Client: The target is a Nudix hydrolase domain-containing protein from Mammaliicoccus.

Target sequence: MDLSIKSGEGMLNIRVGAIIKDKYGYCFHYDKKRDYYALIGGRVKYYESSDSAIKREIKEELGIQCDDIHFLSTIQNFFEYESTSYHEILFIYDVTIEESLNDLNSPHNQKIDYVSVKLSDIPEINLLPEKAKEIILKKIDVQPLFINRGKSK

Starting minibinder: SDDDDPLARFLSTKRGRRAKIYMLQMLEKRRRARGLSEAEIEADVRRLMAEARERMRRGENPDDVMDAPAQQ

Predicted complex (target, then binder):
Amino acid sequence: MDLSIKSGEGMLNIRVGAIIKDKYGYCFHYDKKRDYYALIGGRVKYYESSDSAIKREIKEELGIQCDDIHFLSTIQNFFEYESTSYHEILFIYDVTIEESLNDLNSPHNQKIDYVSVKLSDIPEINLLPEKAKEIILKKIDVQPLFINRGKSK
Amino acid sequence: SDDDDPLARFLSTKRGRRAKIYMLQMLEKRRRARGLSEAEIEADVRRLMAEARERMRRGENPDDVMDAPAQQ
Repeated sequence: MDLSIKSGEGMLNIRVGAIIKDKYGYCFHYDKKRDYYALIGGRVKYYESSDSAIKREIKEELGIQCDDIHFLSTIQNFFEYESTSYHEILFIYDVTIEESLNDLNSPHNQKIDYVSVKLSDIPEINLLPEKAKEIILKKIDVQPLFINRGKSK
Repeated sequence: SDDDDPLARFLSTKRGRRAKIYMLQMLEKRRRARGLSEAEIEADVRRLMAEARERMRRGENPDDVMDAPAQQ
């Protein structure tokens, strides 16, 4: 069950996103109708850690098992959609794949193109969330993320 | 001349540059799936850009030539 929680005037979302590199560039899904690029990822499920969530989302979206993931940063993303305010907490992971995006097809979403974008093109594209561009272009280092599972109760 | 280049005019806009980025991504993806080398892909890119320029000079809509997304 995905974590989308109504809180007063809006919604709280918890999501994961992957900055995925293949040998041709940075991998996104592209929505041609709306002309935007988005990180591969999705909502965290109830009682699911973010590292488990990003592995699951990569498997669902690209059909690959990826164990070599590294936490980068957290984005707080504030936006409105259809008159609803969203507060989104987005855990960003660094992922390098050996597969070519050309050889990958998502079993769940065949209508959206998956593309590899050269680093030199990143400044030009409409990438959502836009702050993800800054993470990519600054080449920030991986950071620790501690997952604690309590024994009480 | 270069001053009367409708492709260059299209690419001077952010929308035009984005359309080119997507078109080349899809071209390169499809050519690599067919086993073409990077050099062959580069040659195809040059040919398609030259063809796009000629189509625009003949009066075709740049959005259609470059398969641009619908305007927002």

Consultant: Every structure and outcome here comes from computational prediction, with no laboratory measurement behind it.

Client: The first step makes the binder swaps D3->P and I21->V. D3 has no steady target contact, while I21, on helix 2, rests against target D121, E124 and I125.

Consultant: It ranks lower than the start, which remains the incumbent. No reliable pose emerges, so contacts cannot explain the drop.

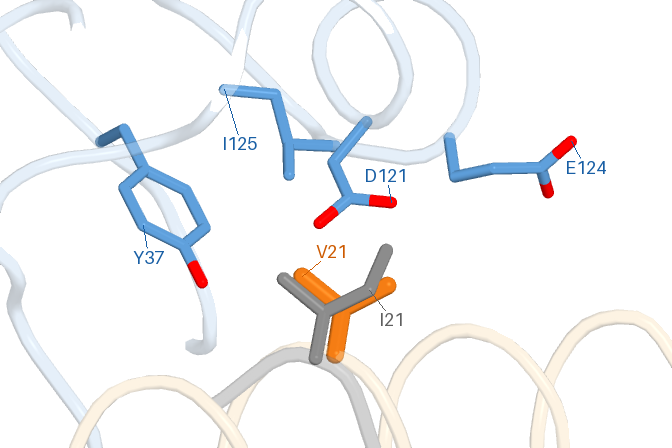
I21->V beside target D121, E124 and I125, with the old side chain gray, the new one orange and target residues blue. These views use one predicted model apiece and draw its polar contacts as dashes; the text goes by what most predictions agree on, which may be fewer bonds.

Client: What about Y22->E, E28->Q and K29->L? Y22 lies against target Y30 and K32, E28 pairs with target K118, and K29 touches target N102 and hydrogen-bonds to Y114's backbone.

Consultant: This is predicted to weaken binding. The pose is uncertain, but losing an aromatic ring, a salt bridge and a hydrogen-bond donor could each matter.

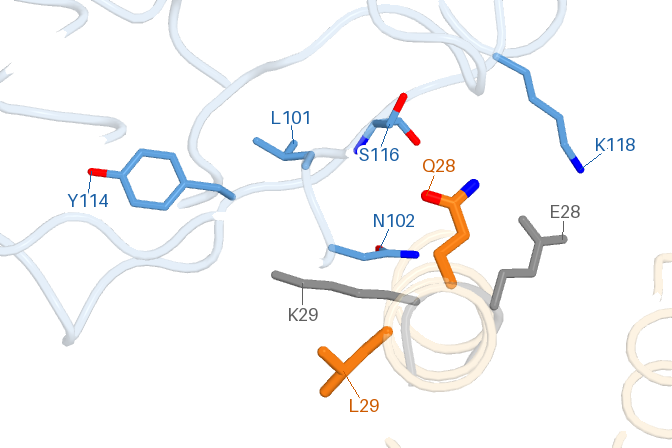
K29->L and E28->Q, overlaid on the earlier pose, near target N102, Y114 and K118.

Client: And Y22->F, R32->V, D67->Y and A68->Y? R32 contacts target Y24 and N102. Y22 and D67 both engage target K32, which A68 only grazes.

Consultant: The variant ranks worse, with no dependable placement. Removing D67's charge or R32's reach may contribute.

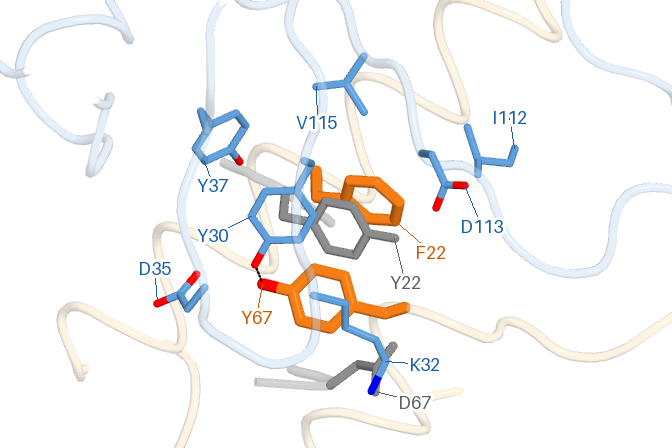
Y22->F and D67->Y with target Y30, K32 and D35.

Client: Next come A8->T, K20->R, I21->V and Q25->V. A8 and K20 lack steady partners, I21 sits on target D121, E124 and I125, and Q25 hydrogen-bonds to target Y37 and touches V115.

Consultant: This ranks higher and becomes the incumbent. R20 forms a salt bridge with target D121, both valines keep their predecessors' packing, and T8 stays free. Y22 gains a hydrogen bond to target K32.

There are costs: the hydrogen bonds from positions 18, 25 and 67 to target E124, Y37 and K32, respectively, disappear, and R32 nears the like-charged target K118. The new salt bridge and a nonpolar neighbour for target V115 may outweigh these. I21->V has now appeared in both a loss and a gain, so its own effect is unclear.

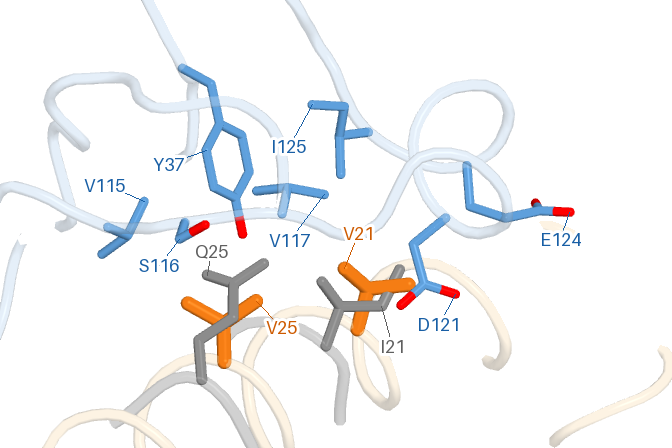
I21->V and Q25->V with target Y37, V115, D121 and I125.

Client: How do R18->H, Y22->W and R32->S fare? R18 now pairs with target D35, Y22 meets target Y30 and K32, and R32 meets target Y24 and N102.

Consultant: They rank far lower, and no pose is trustworthy. Histidine, shorter and mostly neutral, probably cannot keep the salt bridge, and tryptophan may crowd its neighbours.

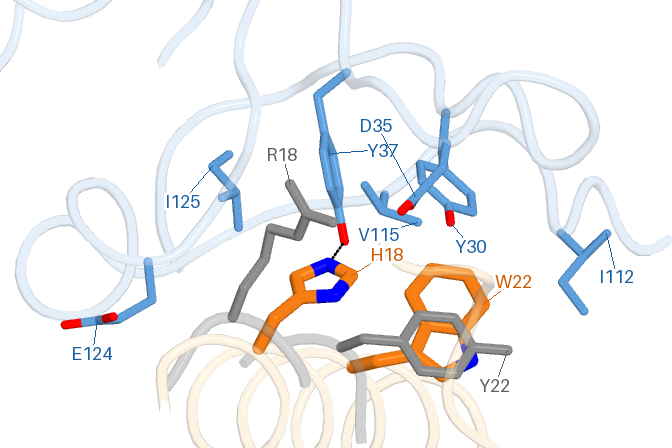
R18->H and Y22->W near target Y30, D35 and Y37.

Client: Suppose Y22->W comes with E28->Y, K29->N and R32->V. Besides the Y22 and R32 contacts, that involves E28's bridge to target K118 and K29's bond to target Y114.

Consultant: Binding is predicted to diminish sharply. The geometry is unresolved, though asparagine may be too short to reach the target backbone. Tryptophan's role is still not isolated.

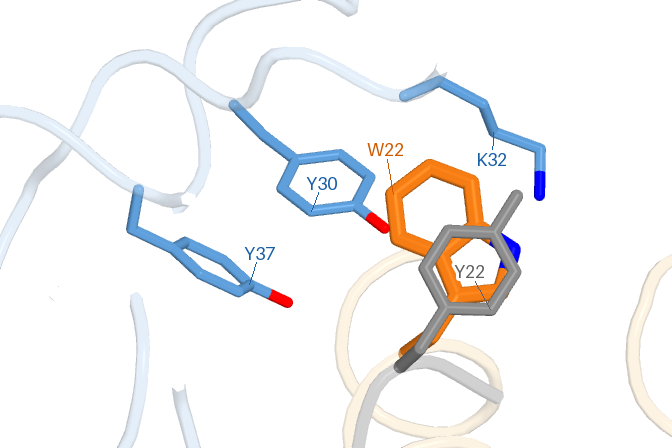
Y22->W beside target Y30, K32 and Y37.

Client: Then V21->I, K29->R and D67->S? V21 contacts target D121, E124 and I125, K29 bonds to target Y114's backbone, and D67 just brushes target K32.

Consultant: Mild as they look, they rank far worse and leave no credible pose. Arginine keeps the charge, but its broad tip may not fit where lysine's amine does.

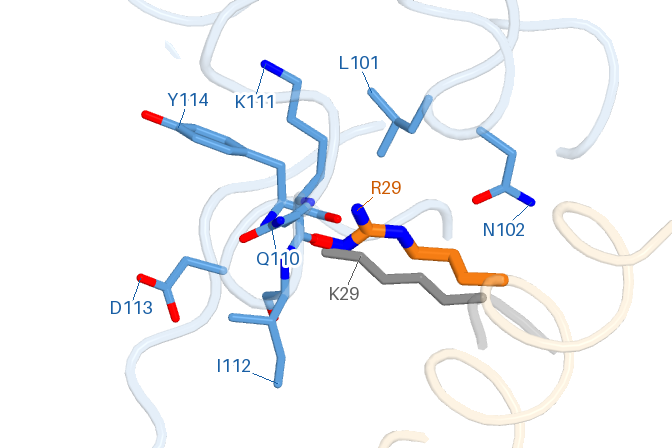
K29->R with target N102, K111 and Y114.

Client: What of S1->N, D3->P and R34->Q? The first two lie in the opening loop, the third on helix 2, and none steadily touches the target.

Consultant: These are predicted to strengthen binding and carry forward. The new residues also stay off the target, while K29's backbone gains a hydrogen bond to target N102. Any benefit is presumably indirect, and D3->P was also in the losing first step.

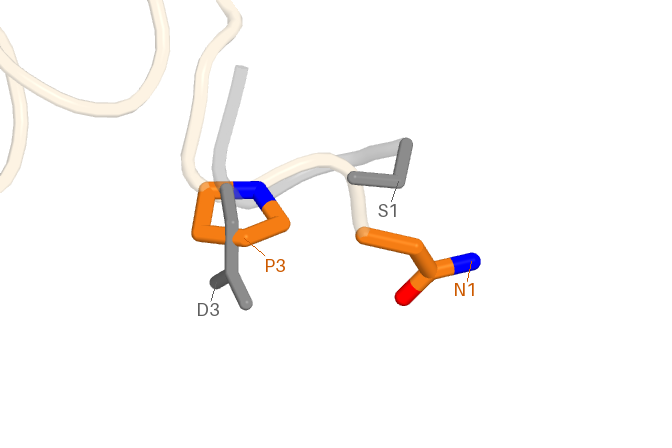
S1->N and D3->P, with the old binder overlaid on the new pose and no target residue nearby.

Client: Now R20->M, V21->Y and E28->D. R20 only skims target D121 at this point, V21 nestles against target D121, E124 and I125, and E28 pairs with target K118.

Consultant: That ranks far lower than the incumbent. Without a reliable pose, I can only infer that tyrosine is too bulky, or that the other swaps disturb charge pairing.

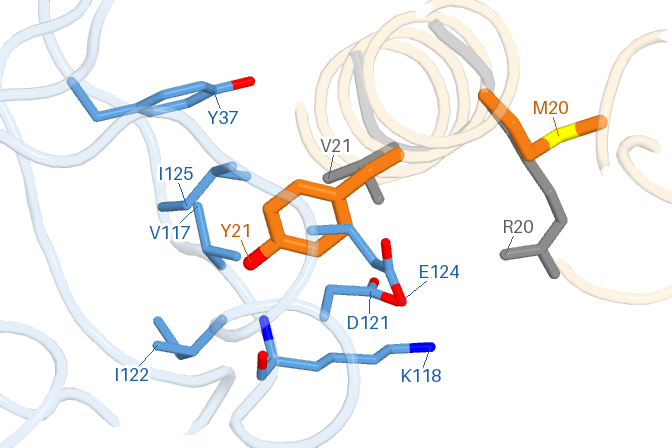
V21->Y and R20->M, overlaid on the earlier pose, near target D121, E124 and I125.

Client: How about R20->S, K29->H, R32->K and Q71->E? K29 bonds to target N102 and the backbones of K111 and Y114. R20 skims target D121, R32 touches target Y24 and N102, and Q71 has no steady partner.

Consultant: Predicted binding weakens greatly, and the placement is uncertain. Histidine may fail to reproduce lysine's bonds to the target backbone.

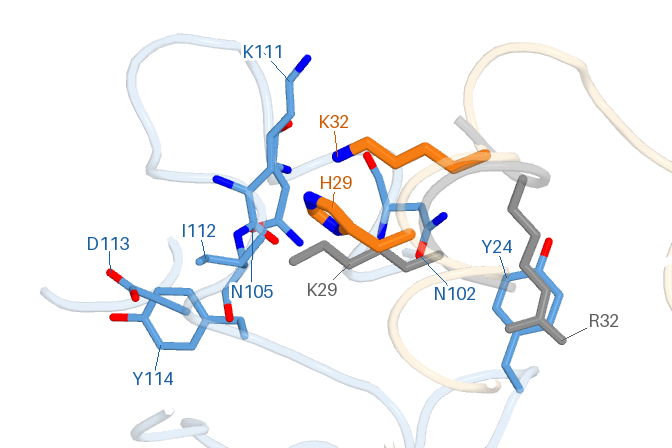
K29->H and R32->K, overlaid on the earlier pose, near target Y24, N102, K111 and Y114.

Client: And L36->K with P69->L? L36 is a loop residue without steady contact, and P69, on helix 4, leans on target D35.

Consultant: The pair ranks better, giving a new incumbent. Neither new residue holds the target, and R32 stops touching target N102, so the contacts don't explain the gain.

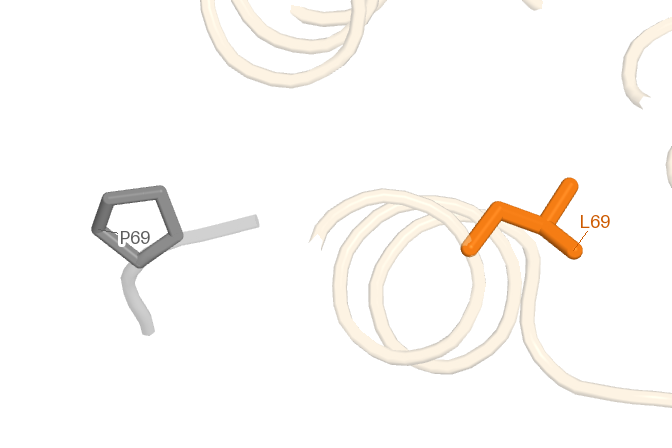
P69->L, with the old binder overlaid on the new pose and no target residue nearby.

Client: Another step makes R17->N, M26->K, R32->S and E38->L. R17 forms a salt bridge with target E124, and M26 contacts target V115. R32 rests on target Y24, which E38 grazes.

Consultant: It ranks far worse, without a convincing pose. Plausibly, asparagine forfeits the charge pair while lysine puts a charge against a nonpolar patch.

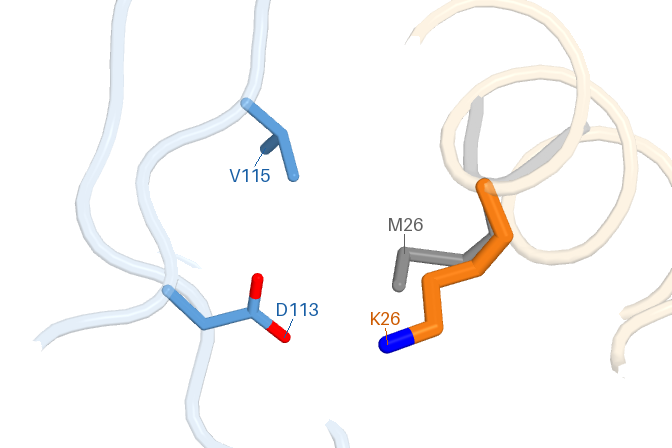
M26->K, overlaid on the earlier pose, beside target D113 and V115.

Client: What happens with L24->A, I41->V, L48->G and D63->Q? They span helices 2 to 4, all without steady target contacts.

Consultant: Together they are predicted to boost binding, and all are kept. They remain off the interface, but R20 regains its salt bridge with target D121 and V21 loses contact with target E124. Smaller side chains may let helix 2 settle differently.

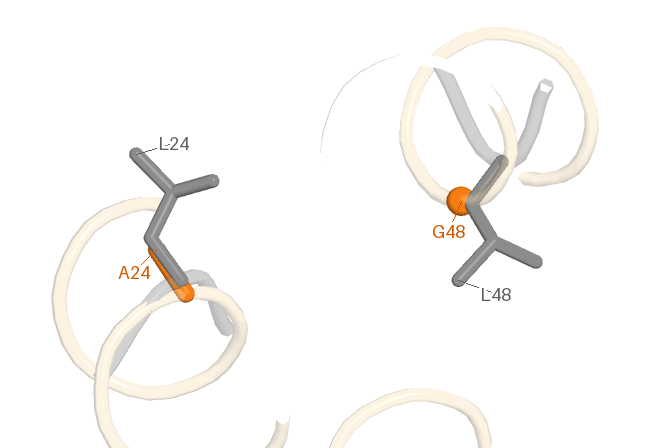
L24->A and L48->G, with no target residue close enough to draw.

Client: Consider R18->K, K29->H and E38->K. R18 pairs with target D35 and touches I125, K29 bonds to target N102, K111 and Y114, and E38 lies against target Y24.

Consultant: This ranks far lower, with no dependable pose. K29->H is again a suspect, though shortening R18 or reversing E38's charge could also hurt.

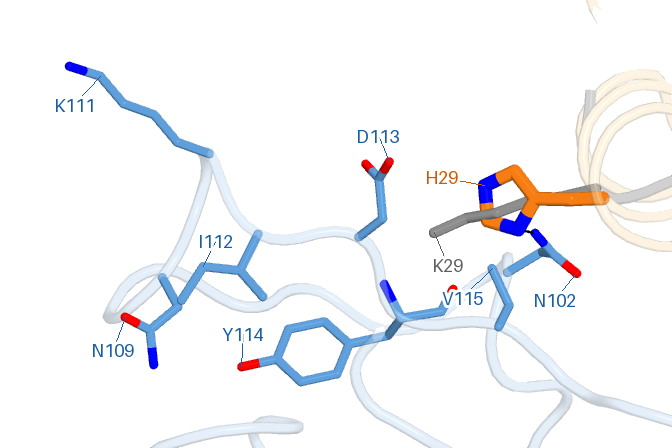
K29->H among target N102, K111 and Y114.

Client: What about R20->H, V21->N, M26->Y and R32->A? On the target, R20 pairs with D121, V21 touches D121 and I125, M26 now meets I112, and R32 meets Y24.

Consultant: These are predicted to diminish binding greatly. No clear pose remains, but a lost salt bridge and poorer nonpolar packing are plausible causes.

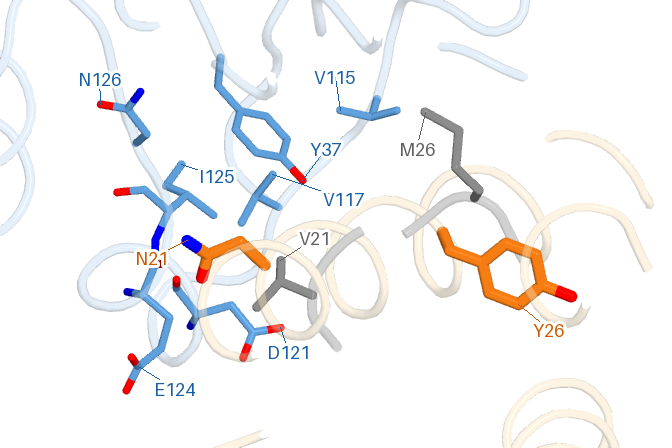
V21->N and M26->Y, overlaid on the earlier pose, near target V115, D121 and I125.

Client: And R17->Y, R18->Q and R32->A? R17 and R18 pair with target E124 and D35, respectively, while R32 lies on target Y24.

Consultant: The variant ranks far worse and cannot be placed reliably. Neutral replacements cannot form either salt bridge, which probably contributes.

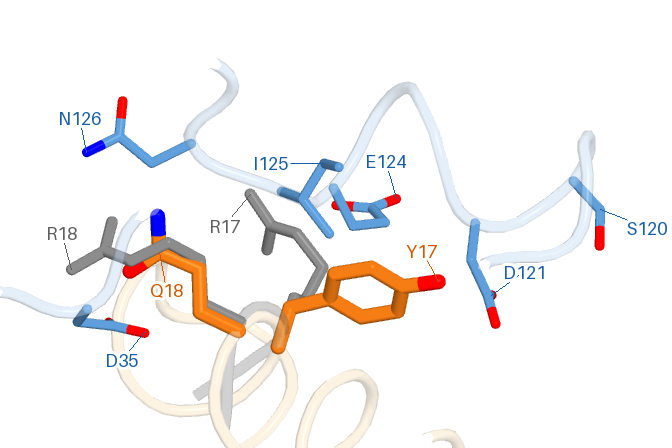
R17->Y and R18->Q, overlaid on the earlier pose, near target D35, E124 and I125.

Client: Which design is best overall?

Consultant: The incumbent from step thirteen, which also carries the swaps from steps four, eight and eleven. It ranks far higher than the start, and its interface is confidently predicted.

Final sequence: NDPDDPLTRFLSTKRGRRARVYMAVMLEKRRRAQGKSEAEVEADVRRGMAEARERMRRGENPQDVMDALAQQ

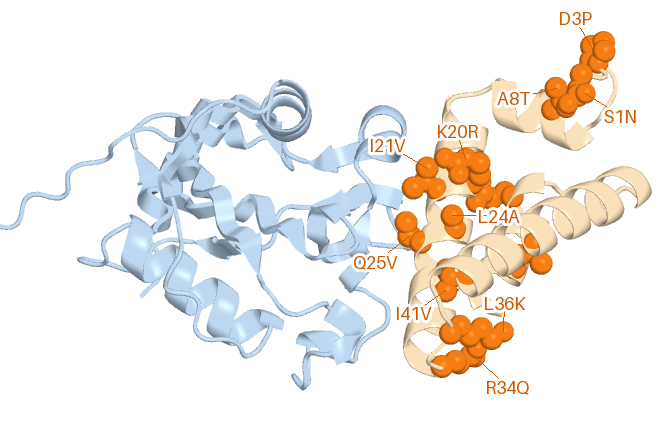
The final complex, with the target pale blue, the binder pale orange and side chains that differ from the start as orange spheres.

Client: So what does this target want from a binder?

Consultant: The predictions favor an interface carried by helix 2. Arginines at 17, 18 and 20 pair with target E124, D35 and D121. Compact valines at 21 and 25 cover target I125 and V115, M26 meets target I112, and aromatic Y22 lies against target Y30 and K32. Lysine at 29 bonds to the target backbone at K111 and Y114, while R32 and helix 3's E38 rest on target Y24.

They disfavor combinations that remove those arginines, put bulky or polar residues at 21, or replace Y22, M26, E28, K29 or R32, even with similar residues. Because swaps always come in groups, each single preference is an inference. Most improving steps leave this helix's contact residues intact and vary positions away from them.